How can a small helical protein grip a surface made largely of loops, where glycines and small polar side chains lie between aromatic rings and positive charges? Such a surface calls for nonpolar packing that does not leave buried polar groups without partners. This is the problem posed by NrdI from Deinococcus, the class Ib ribonucleoside-diphosphate reductase assembly flavoprotein.

The target sequence is: MLQLVYDSMTGNVRRFAGLVAREVGDIDLLDARQQSPQREFLLLTYTFGTGEVPASTRQFLHSHAPLLRGVVASGSFHWGKNFARAADLIAAEHHVPIVAKLNKGGTGADRERVVAWLREQENGQPRLPPAEPWRRTHGTLD

The starting design, a minibinder of 63 residues, is: MSPARARQERFVERVLRRVLRDDPARFEAALRDEDLRMRTFNALEDNDPGLYLEIFEEWRRDQ

A model of the two together, with the target as the first chain:
């Protein structure tokens, strides 16, 4: 099983990461600011300001990018094209899939998607999911 | 404490001080309570993203 690594400023990402880890049941949950991964991992991070990769996340990836296998990032719909842009930047730089983009702390559907993706990685050599499953909705727009 | 973490903590404190300036008890509570801090940030971004940007740019200039 991949490790689950989070970087969280205000608690949205930490809470989401905890809910994912609880539902998977047998996964290591690591704080990127305090711990180093020992094997392949999924990164859960946030978008700083209006579209930046957090400095703490960049520092972590400078040391650990070879083990990175996917990214989730939170953002806010208020930023339009910059929504969760940290995921786009990380995925482009490190050639990994975007597993989900979260509005703030995400939804149950976001959690289900991330849990499913992690379980697919456990079952051998699954194909990478699409970078953004644009057909999936988060259900908050009129 | 790392410099990146210290900068982030200063940003968090700056936001809380600005948004909760008229409620000192709630400000002090948000420093200790991650859930209250999270809800405060989420509400700011939803209700006044312009103020969020203003505080972010002030913090960035002071770094």
């Amino acid at each position: 099983m991949l490790q689950l690594v989070y970087d969280s400023m205000t608690g949205n990402v930490r809470r989401f990461a905890g809910l994912v880890a609880r539902e998977v049941g047998d996964i290591d949950l690591l704080d990127a600011r305090q711990q180093s991964p020992q094997r392949e991992f999924l990164l859960l991070t946030y978008t700083f300001g209006t579209g930046e990769v957090p400095a703490s996340t960049r520092q972590f990836l400078h040391s650990h990018a070879p083990l990175l296998r996917g990214v989730v990032a939170s953002g806010s719909f208020h930023w339009g094209k910059n929504f969760a842009r940290a995921a786009d930047l990380i995925a482009a730089e490190h050639h990994v899939p975007i597993v989900a983009k979260l509005n703030k702390g995400g939804t149950g559907a976001d959690r289900e998607r991330v849990v499913a993706w992690l379980r697919e990685q456990e079952n051998g050599q699954p194909r990478l999911p699409p970078a953004e499953p644009w057909r999936r909705t988060h259900g908050t727009l009129d | 404490m790392s410099p990146a973490r210290a900068r982030q903590e200063r940003f968090v404190e700056r936001v809380l001080r600005r948004v909760l300036r008229d409620d000192p008890a709630r400000f002090e509570a948000a420093l200790r309570d991650e859930d209250l801090r999270m809800r405060t940030f989420n509400a700011l971004e939803d209700n006044d993203p312009g103020l969020y940007l203003e505080i972010f740019e002030e913090w960035r200039r002071d770094q």

Every structure and every effect on binding described here is computed by a predictive model rather than measured.

At the start, binder helix 1 lies against target M9, Y46 and F48. Helix 3 runs past target T10, G11 and N12 toward H78 and K104, while helix 4 covers target F48, G49, T50 and W79. Each mutant is made from the best design so far, the current lead, and is compared with it.

Swapped into the starting design, P49W is predicted to impair binding severely. The original proline, in binder helix 4, rests against target W79, whereas the tryptophan mutant cannot be placed on the target with confidence. A bulky indole may not fit here, or the helix may need the backbone constraint of proline. The edit is dropped.

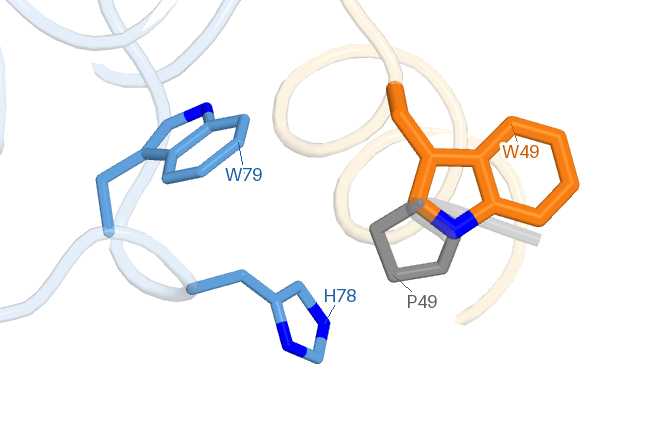
The P49W edit beside target H78 and W79, with the old side chain in gray, the new one in orange and target residues in blue. The close-ups each come from a single predicted structure, whose polar contacts are dashed; the text goes by what most predictions agree on, which may be fewer bonds.

With F41L, interaction with the target is expected to be disfavoured. F41, in binder helix 3, lies against target T10, and with leucine no reliable binding arrangement emerges. Both side chains are hydrophobic, which suggests that the size or flat face of the ring matters too. Phenylalanine stays.

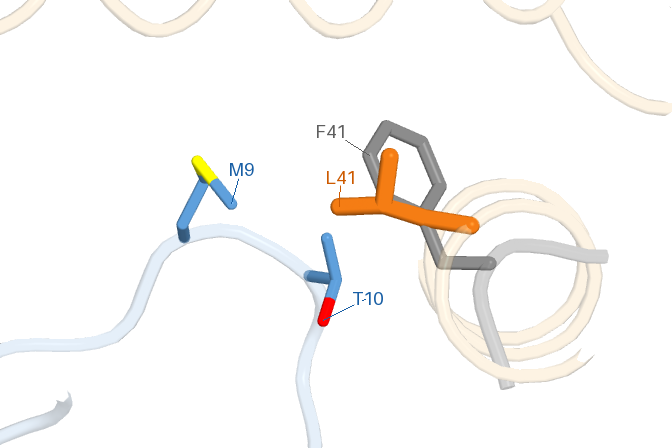
F41L, laid onto the earlier design's pose, with target M9 and T10.

For predicted binding, M38R is beneficial. The methionine in helix 3 touches target G11 and N12. Arginine keeps both contacts and reaches target R15, while its backbone forms a hydrogen bond with the backbone of target T10. Neighbouring binder R37 also comes to rest on that threonine. Bringing two arginines together would ordinarily carry an electrostatic cost, but a closer fit along this stretch appears to outweigh it. The M38R mutant becomes the current lead.

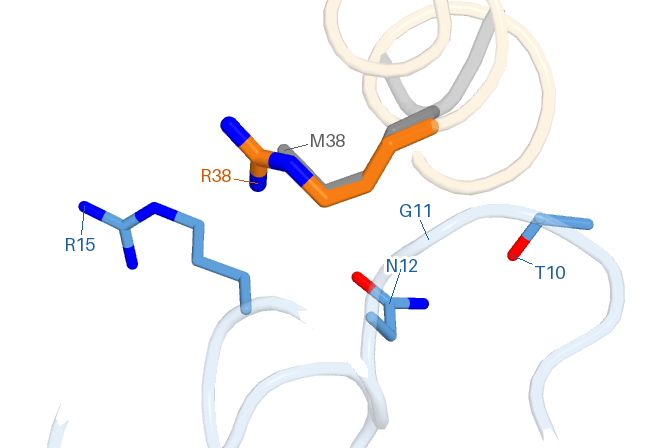
M38R with target T10, G11, N12 and R15.

For the F56Y mutant, the modelled interface binds about as well as before. In helix 4, F56 covers target F48 and G49. Tyrosine does the same, also touches target T50 and makes a hydrogen bond to target E52. Meanwhile binder R60 loses its salt bridge to that glutamate, and binder R37 leaves target T10. The gains and losses may simply cancel, and the edit is not kept.

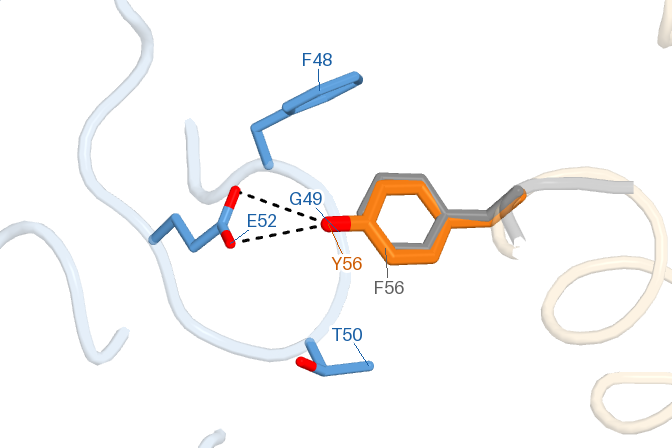
F56Y with target F48, G49, T50 and E52.

The computed verdict on R5V/Q8E is a greatly improved binder. Both positions are in helix 1. R5 has no persistent partner, whereas valine nestles against target A55 and S56. Q8 hydrogen-bonds to target R33 and Y46, whereas glutamate lies against target F48 and A55 and bonds to the backbone of the latter. Binder S2 gains a hydrogen bond to target Q59, while binder F11, R37 and R60 lose their contacts with target M9, T10 and E52, respectively.

A compact nonpolar side chain suits a surface of small residues, and a carboxylate is a good acceptor for a backbone NH, so helix 1 plausibly finds a better seat. Because the edits arrive together, neither can take the credit alone. Both join M38R in the current lead.

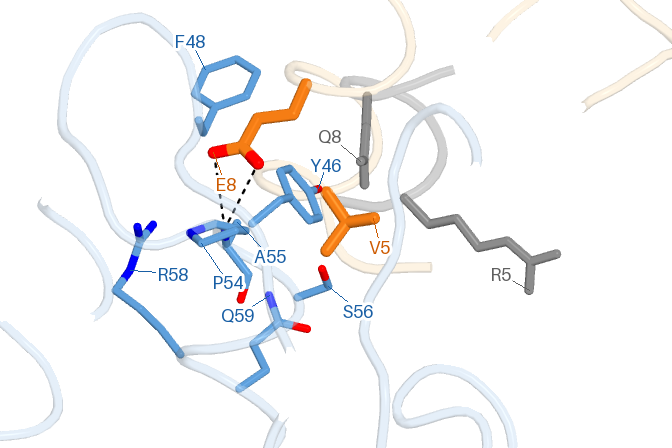
R5V and Q8E with target residues including Y46, F48, A55, S56 and Q59.

Introduced into the current lead, V5I does not appreciably alter predicted binding. Isoleucine occupies the same patch as valine, on target A55 and S56, and its extra carbon finds no new partner. The hydrogen bond from binder S2 to target Q59 disappears without evident cost, suggesting that it contributes little. Valine is retained.

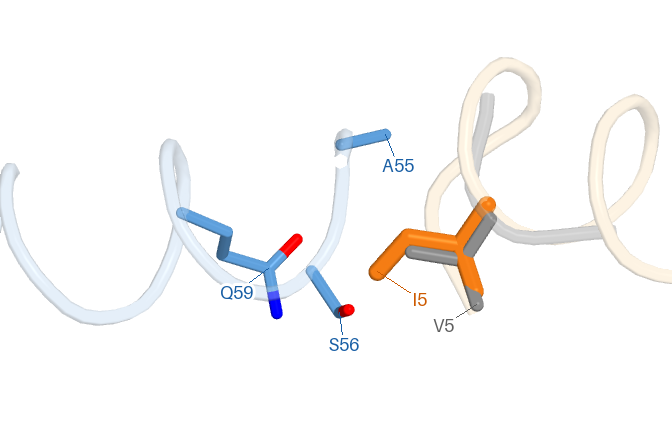
V5I with target A55, S56 and Q59.

Under R10A, interaction with the target is expected to be essentially unaffected. Neither arginine nor alanine at this helix 1 position makes a lasting contact with the target, so removing the long, charged side chain takes nothing obvious from the interface. The current lead stands.

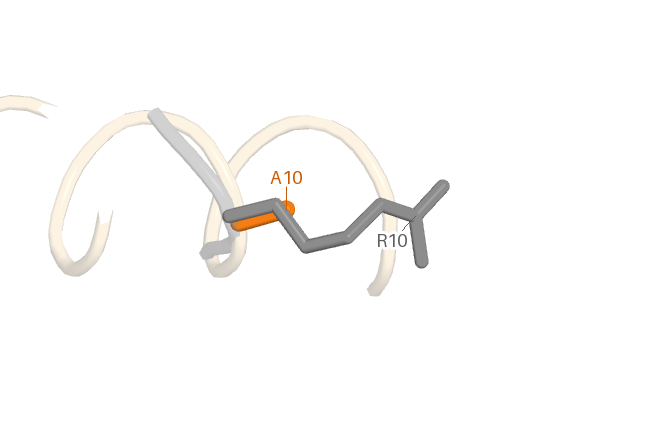
R10A, with no target residue near enough to be drawn.

For modelled binding, E45I/F56Y is inconsequential. Position 45, in helix 3, hydrogen-bonds to target H78 through its backbone, which isoleucine can do as readily as glutamate. Binder Y56 again bonds to target E52 and keeps the contact with G49, but here it gives up target F48. Binder D46 adds packing against target K104. These exchanges bring no net advantage, and neither edit is carried forward.

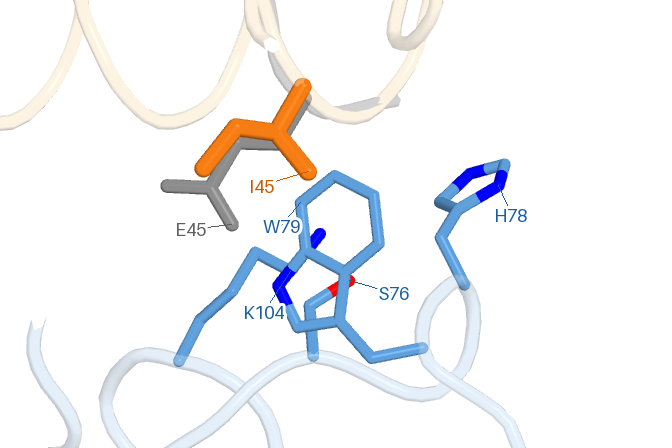
E45I with target S76, H78, W79 and K104.

The F56Y/D62E mutant is predicted to bind much like the current lead. Position 62, near the end of helix 4, has no stable target contact with either acid. The tyrosine trades target F48 for contact with T50 and the hydrogen bond to E52, while staying on G49. An added hydrogen bond need not pay, since both partners must give up bonds to water to form it. Both edits are set aside.

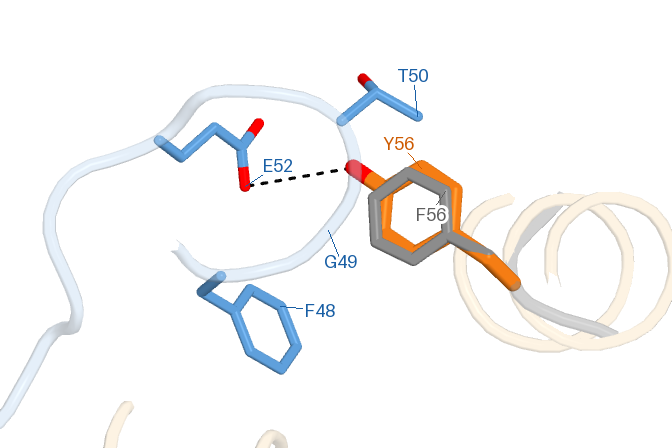
The F56Y edit of this pair, with target F48, G49, T50 and E52.

For L53F/W59M, the predicted verdict is a severely impaired binder. In helix 4, L53 only grazes target T50, and phenylalanine makes fuller contact with both T50 and W79. However, binder W59 lies against target F48, and methionine finds no steady partner in its place. Helix 1 changes too: binder E8 gains a hydrogen bond to target Y46 but stops packing against A55, and binder S2 and E9 lose their links to target Q59 and R33, respectively.

Loss of the aromatic contact at position 59 is a plausible cause, but the larger ring at position 53 could also be pushing the binder out of place. The pair does not separate these possibilities, and neither edit is kept.

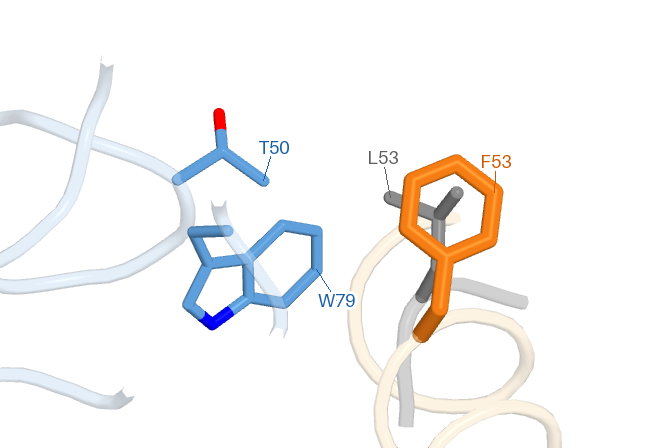
L53F with target T50 and W79.

Placed in the current lead, P49S sharply weakens predicted binding. Proline in this design sits against target H78. Serine merely brushes target H78 and W79, the binder shifts, and binder R38 loses its packing against target R15. Since a large aromatic residue and a small polar one both fare badly here, excess bulk cannot be the whole explanation. The compact, rigid ring of proline probably helps to position helix 4, and it is retained.

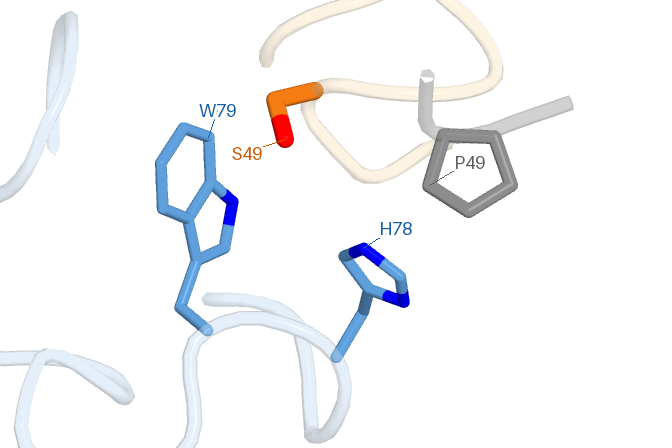
P49S with target H78 and W79.

With R38E, the modelled interaction is disfavoured. Glutamate preserves the backbone hydrogen bond to target T10 and the packing against G11 and N12. It replaces arginine's packing against target R15 with a salt bridge, and binder D35 forms a bridge to the same residue. On charge alone this looks attractive, and the contacts do not readily explain the loss. The longer arginine side chain may offer packing worth more than these ion pairs, and it remains in the current lead.

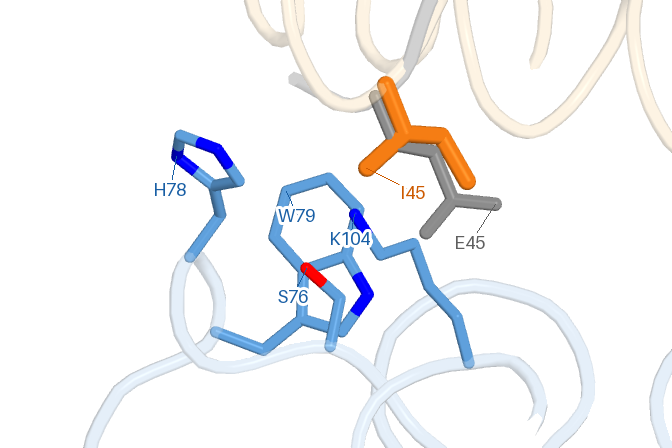
R38E with target T10, G11, N12 and R15.A correction to the order is needed here: R38E is tried after the two mutants that follow, against the same current lead, and the preceding close-up shows E45I with target S76, H78, W79 and K104.

For predicted binding, M1P/E45I is inconsequential. Binder position 1 has no lasting target contact before or after. I45 keeps the backbone bond to target H78 and adds packing there, and binder D46 packs against target K104, without apparent benefit. Neither edit is kept.

The I55L mutant is computed to bind no differently. Neither isomer at this helix 4 position engages the target, and isoleucine stays.

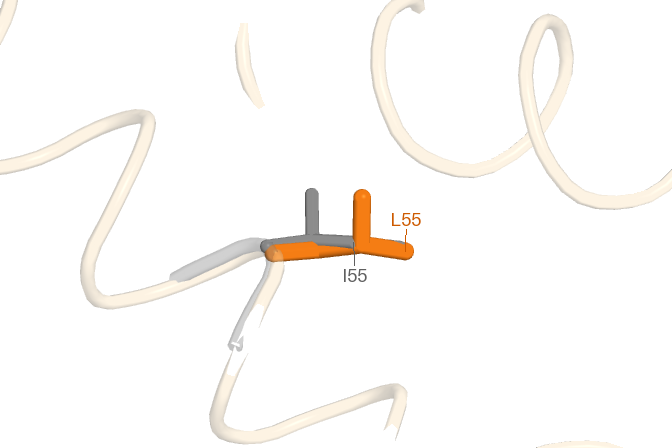
I55L, with no target residue near enough to be drawn.

R38E falls at this point, with the predicted loss of binding already described.

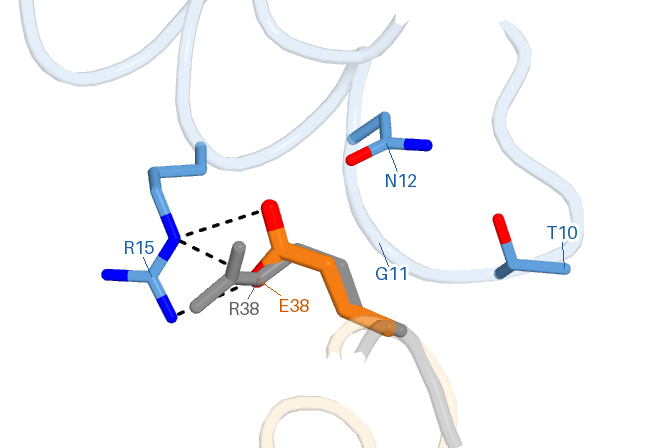
R38E beside target T10, G11, N12 and R15.

The computed verdict on N42Y is a greatly impaired binder. Asparagine, in helix 3, hydrogen-bonds to target N12 and touches K104; tyrosine keeps only the latter contact. Binder E34 and R38 gain packing against target T10, and binder F41 against M9. However, R38 leaves target G11, and the backbone bonds from binder R38 and E45 to target T10 and H78 both vanish. The large ring seems to disturb the polar pairing along the helix, and the edit is dropped.

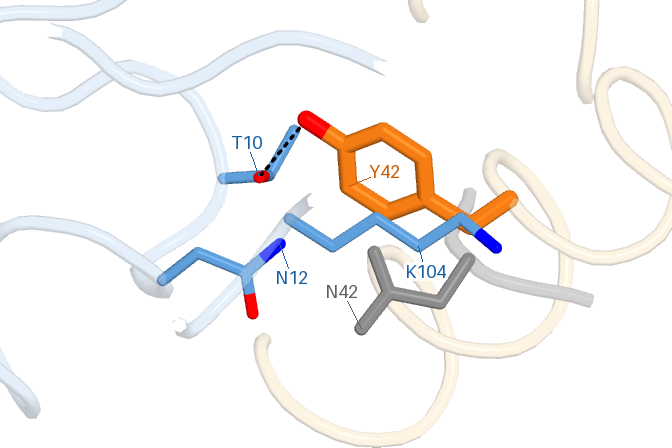
N42Y with target T10, N12 and K104.

Swapped into the current lead, F41N severely impairs predicted binding. Where phenylalanine rests on target T10, the small amide leaves the binder with no dependable placement. This fits a need for a broad nonpolar surface, and F41 stays.

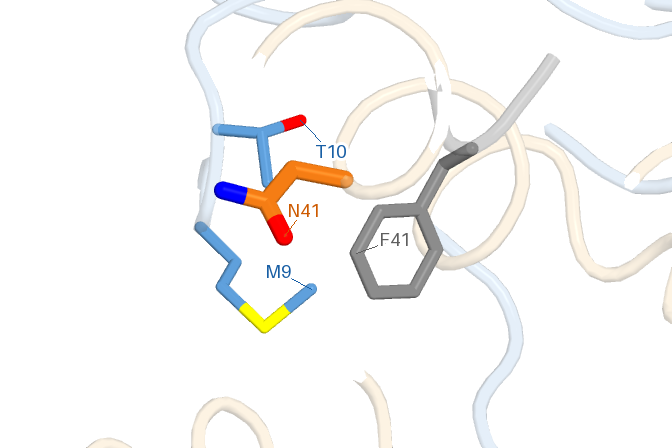
F41N with target M9 and T10.

Under S2D/E8I, interaction is expected to be about unchanged. Aspartate, in the binder's opening loop, keeps serine's hydrogen bond to target Q59. Isoleucine exchanges glutamate's contacts with target F48 and A55 for packing against M9, which binder F11 also reaches. Binder V5 moves from target A55 and S56 to R33, and binder A4 takes over A55. Helix 1 apparently has another, comparable way to sit, and the current lead is retained.

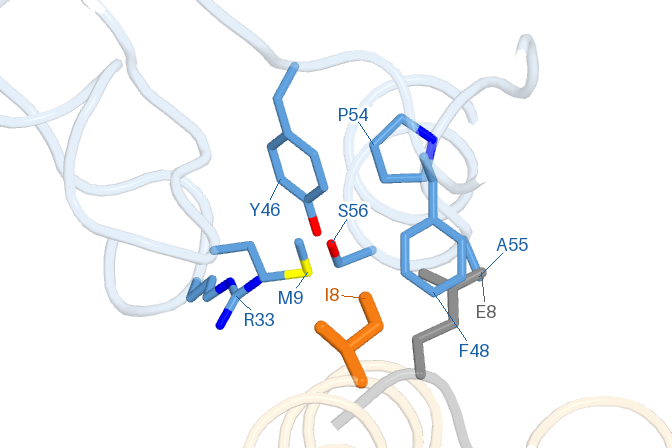
E8I with target residues including M9, R33, F48 and A55.

For modelled binding, F41Q is very harmful. The ring that meets target T10 is gone, and no trustworthy binding arrangement emerges. The longer amide evidently cannot stand in for phenylalanine either, and the edit is discarded.

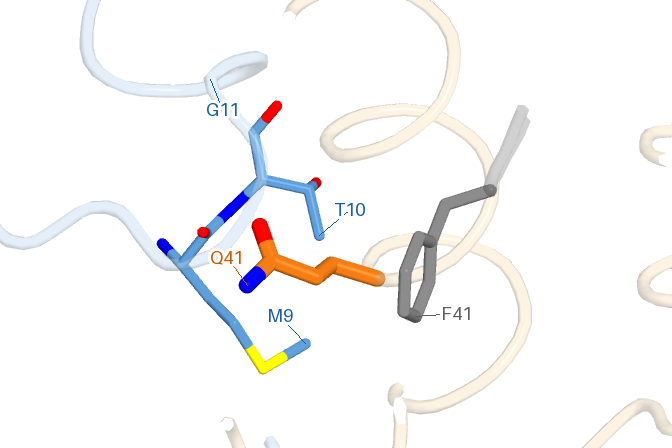
F41Q, laid onto the earlier design's pose, with target M9, T10 and G11.

The best design overall is R5V/Q8E/M38R, which has a confidently modelled interface and is predicted to bind far better than the start.

Its sequence is: MSPAVAREERFVERVLRRVLRDDPARFEAALRDEDLRRRTFNALEDNDPGLYLEIFEEWRRDQ

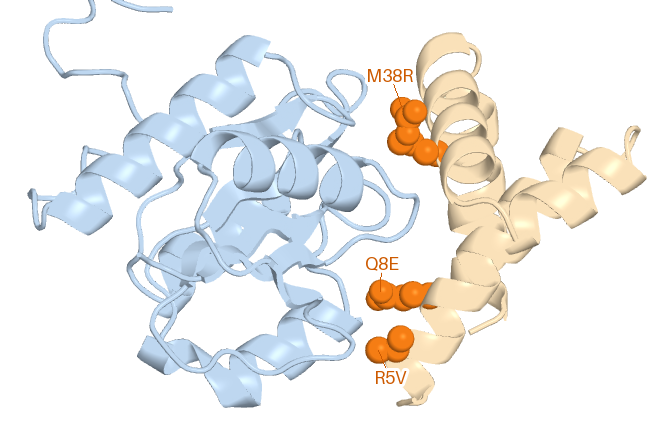
The final complex, with the target in pale blue, the binder in pale orange and the side chains that differ from the start as orange spheres.

The predictions favour a binder whose helix 3 follows target T10, G11 and N12 closely, with phenylalanine at position 41, a small hydrogen-bonding asparagine at 42 and arginine at 38, despite the nearby target R15. In helix 4 they favour proline at 49 beside target H78, and keeping L53 and W59 together, while either phenylalanine or tyrosine serves at 56. In helix 1 they favour V5 paired with E8 against target A55, although the S2D/E8I arrangement does about as well.

Binder positions 1, 10, 45, 55 and 62 tolerate the edits tried. The changes to avoid are smaller or polar residues at 41, a bulky ring at 42, loss of the proline at 49 and the L53F/W59M pair. An extra salt bridge or hydrogen bond is not, by itself, a reason to expect tighter binding.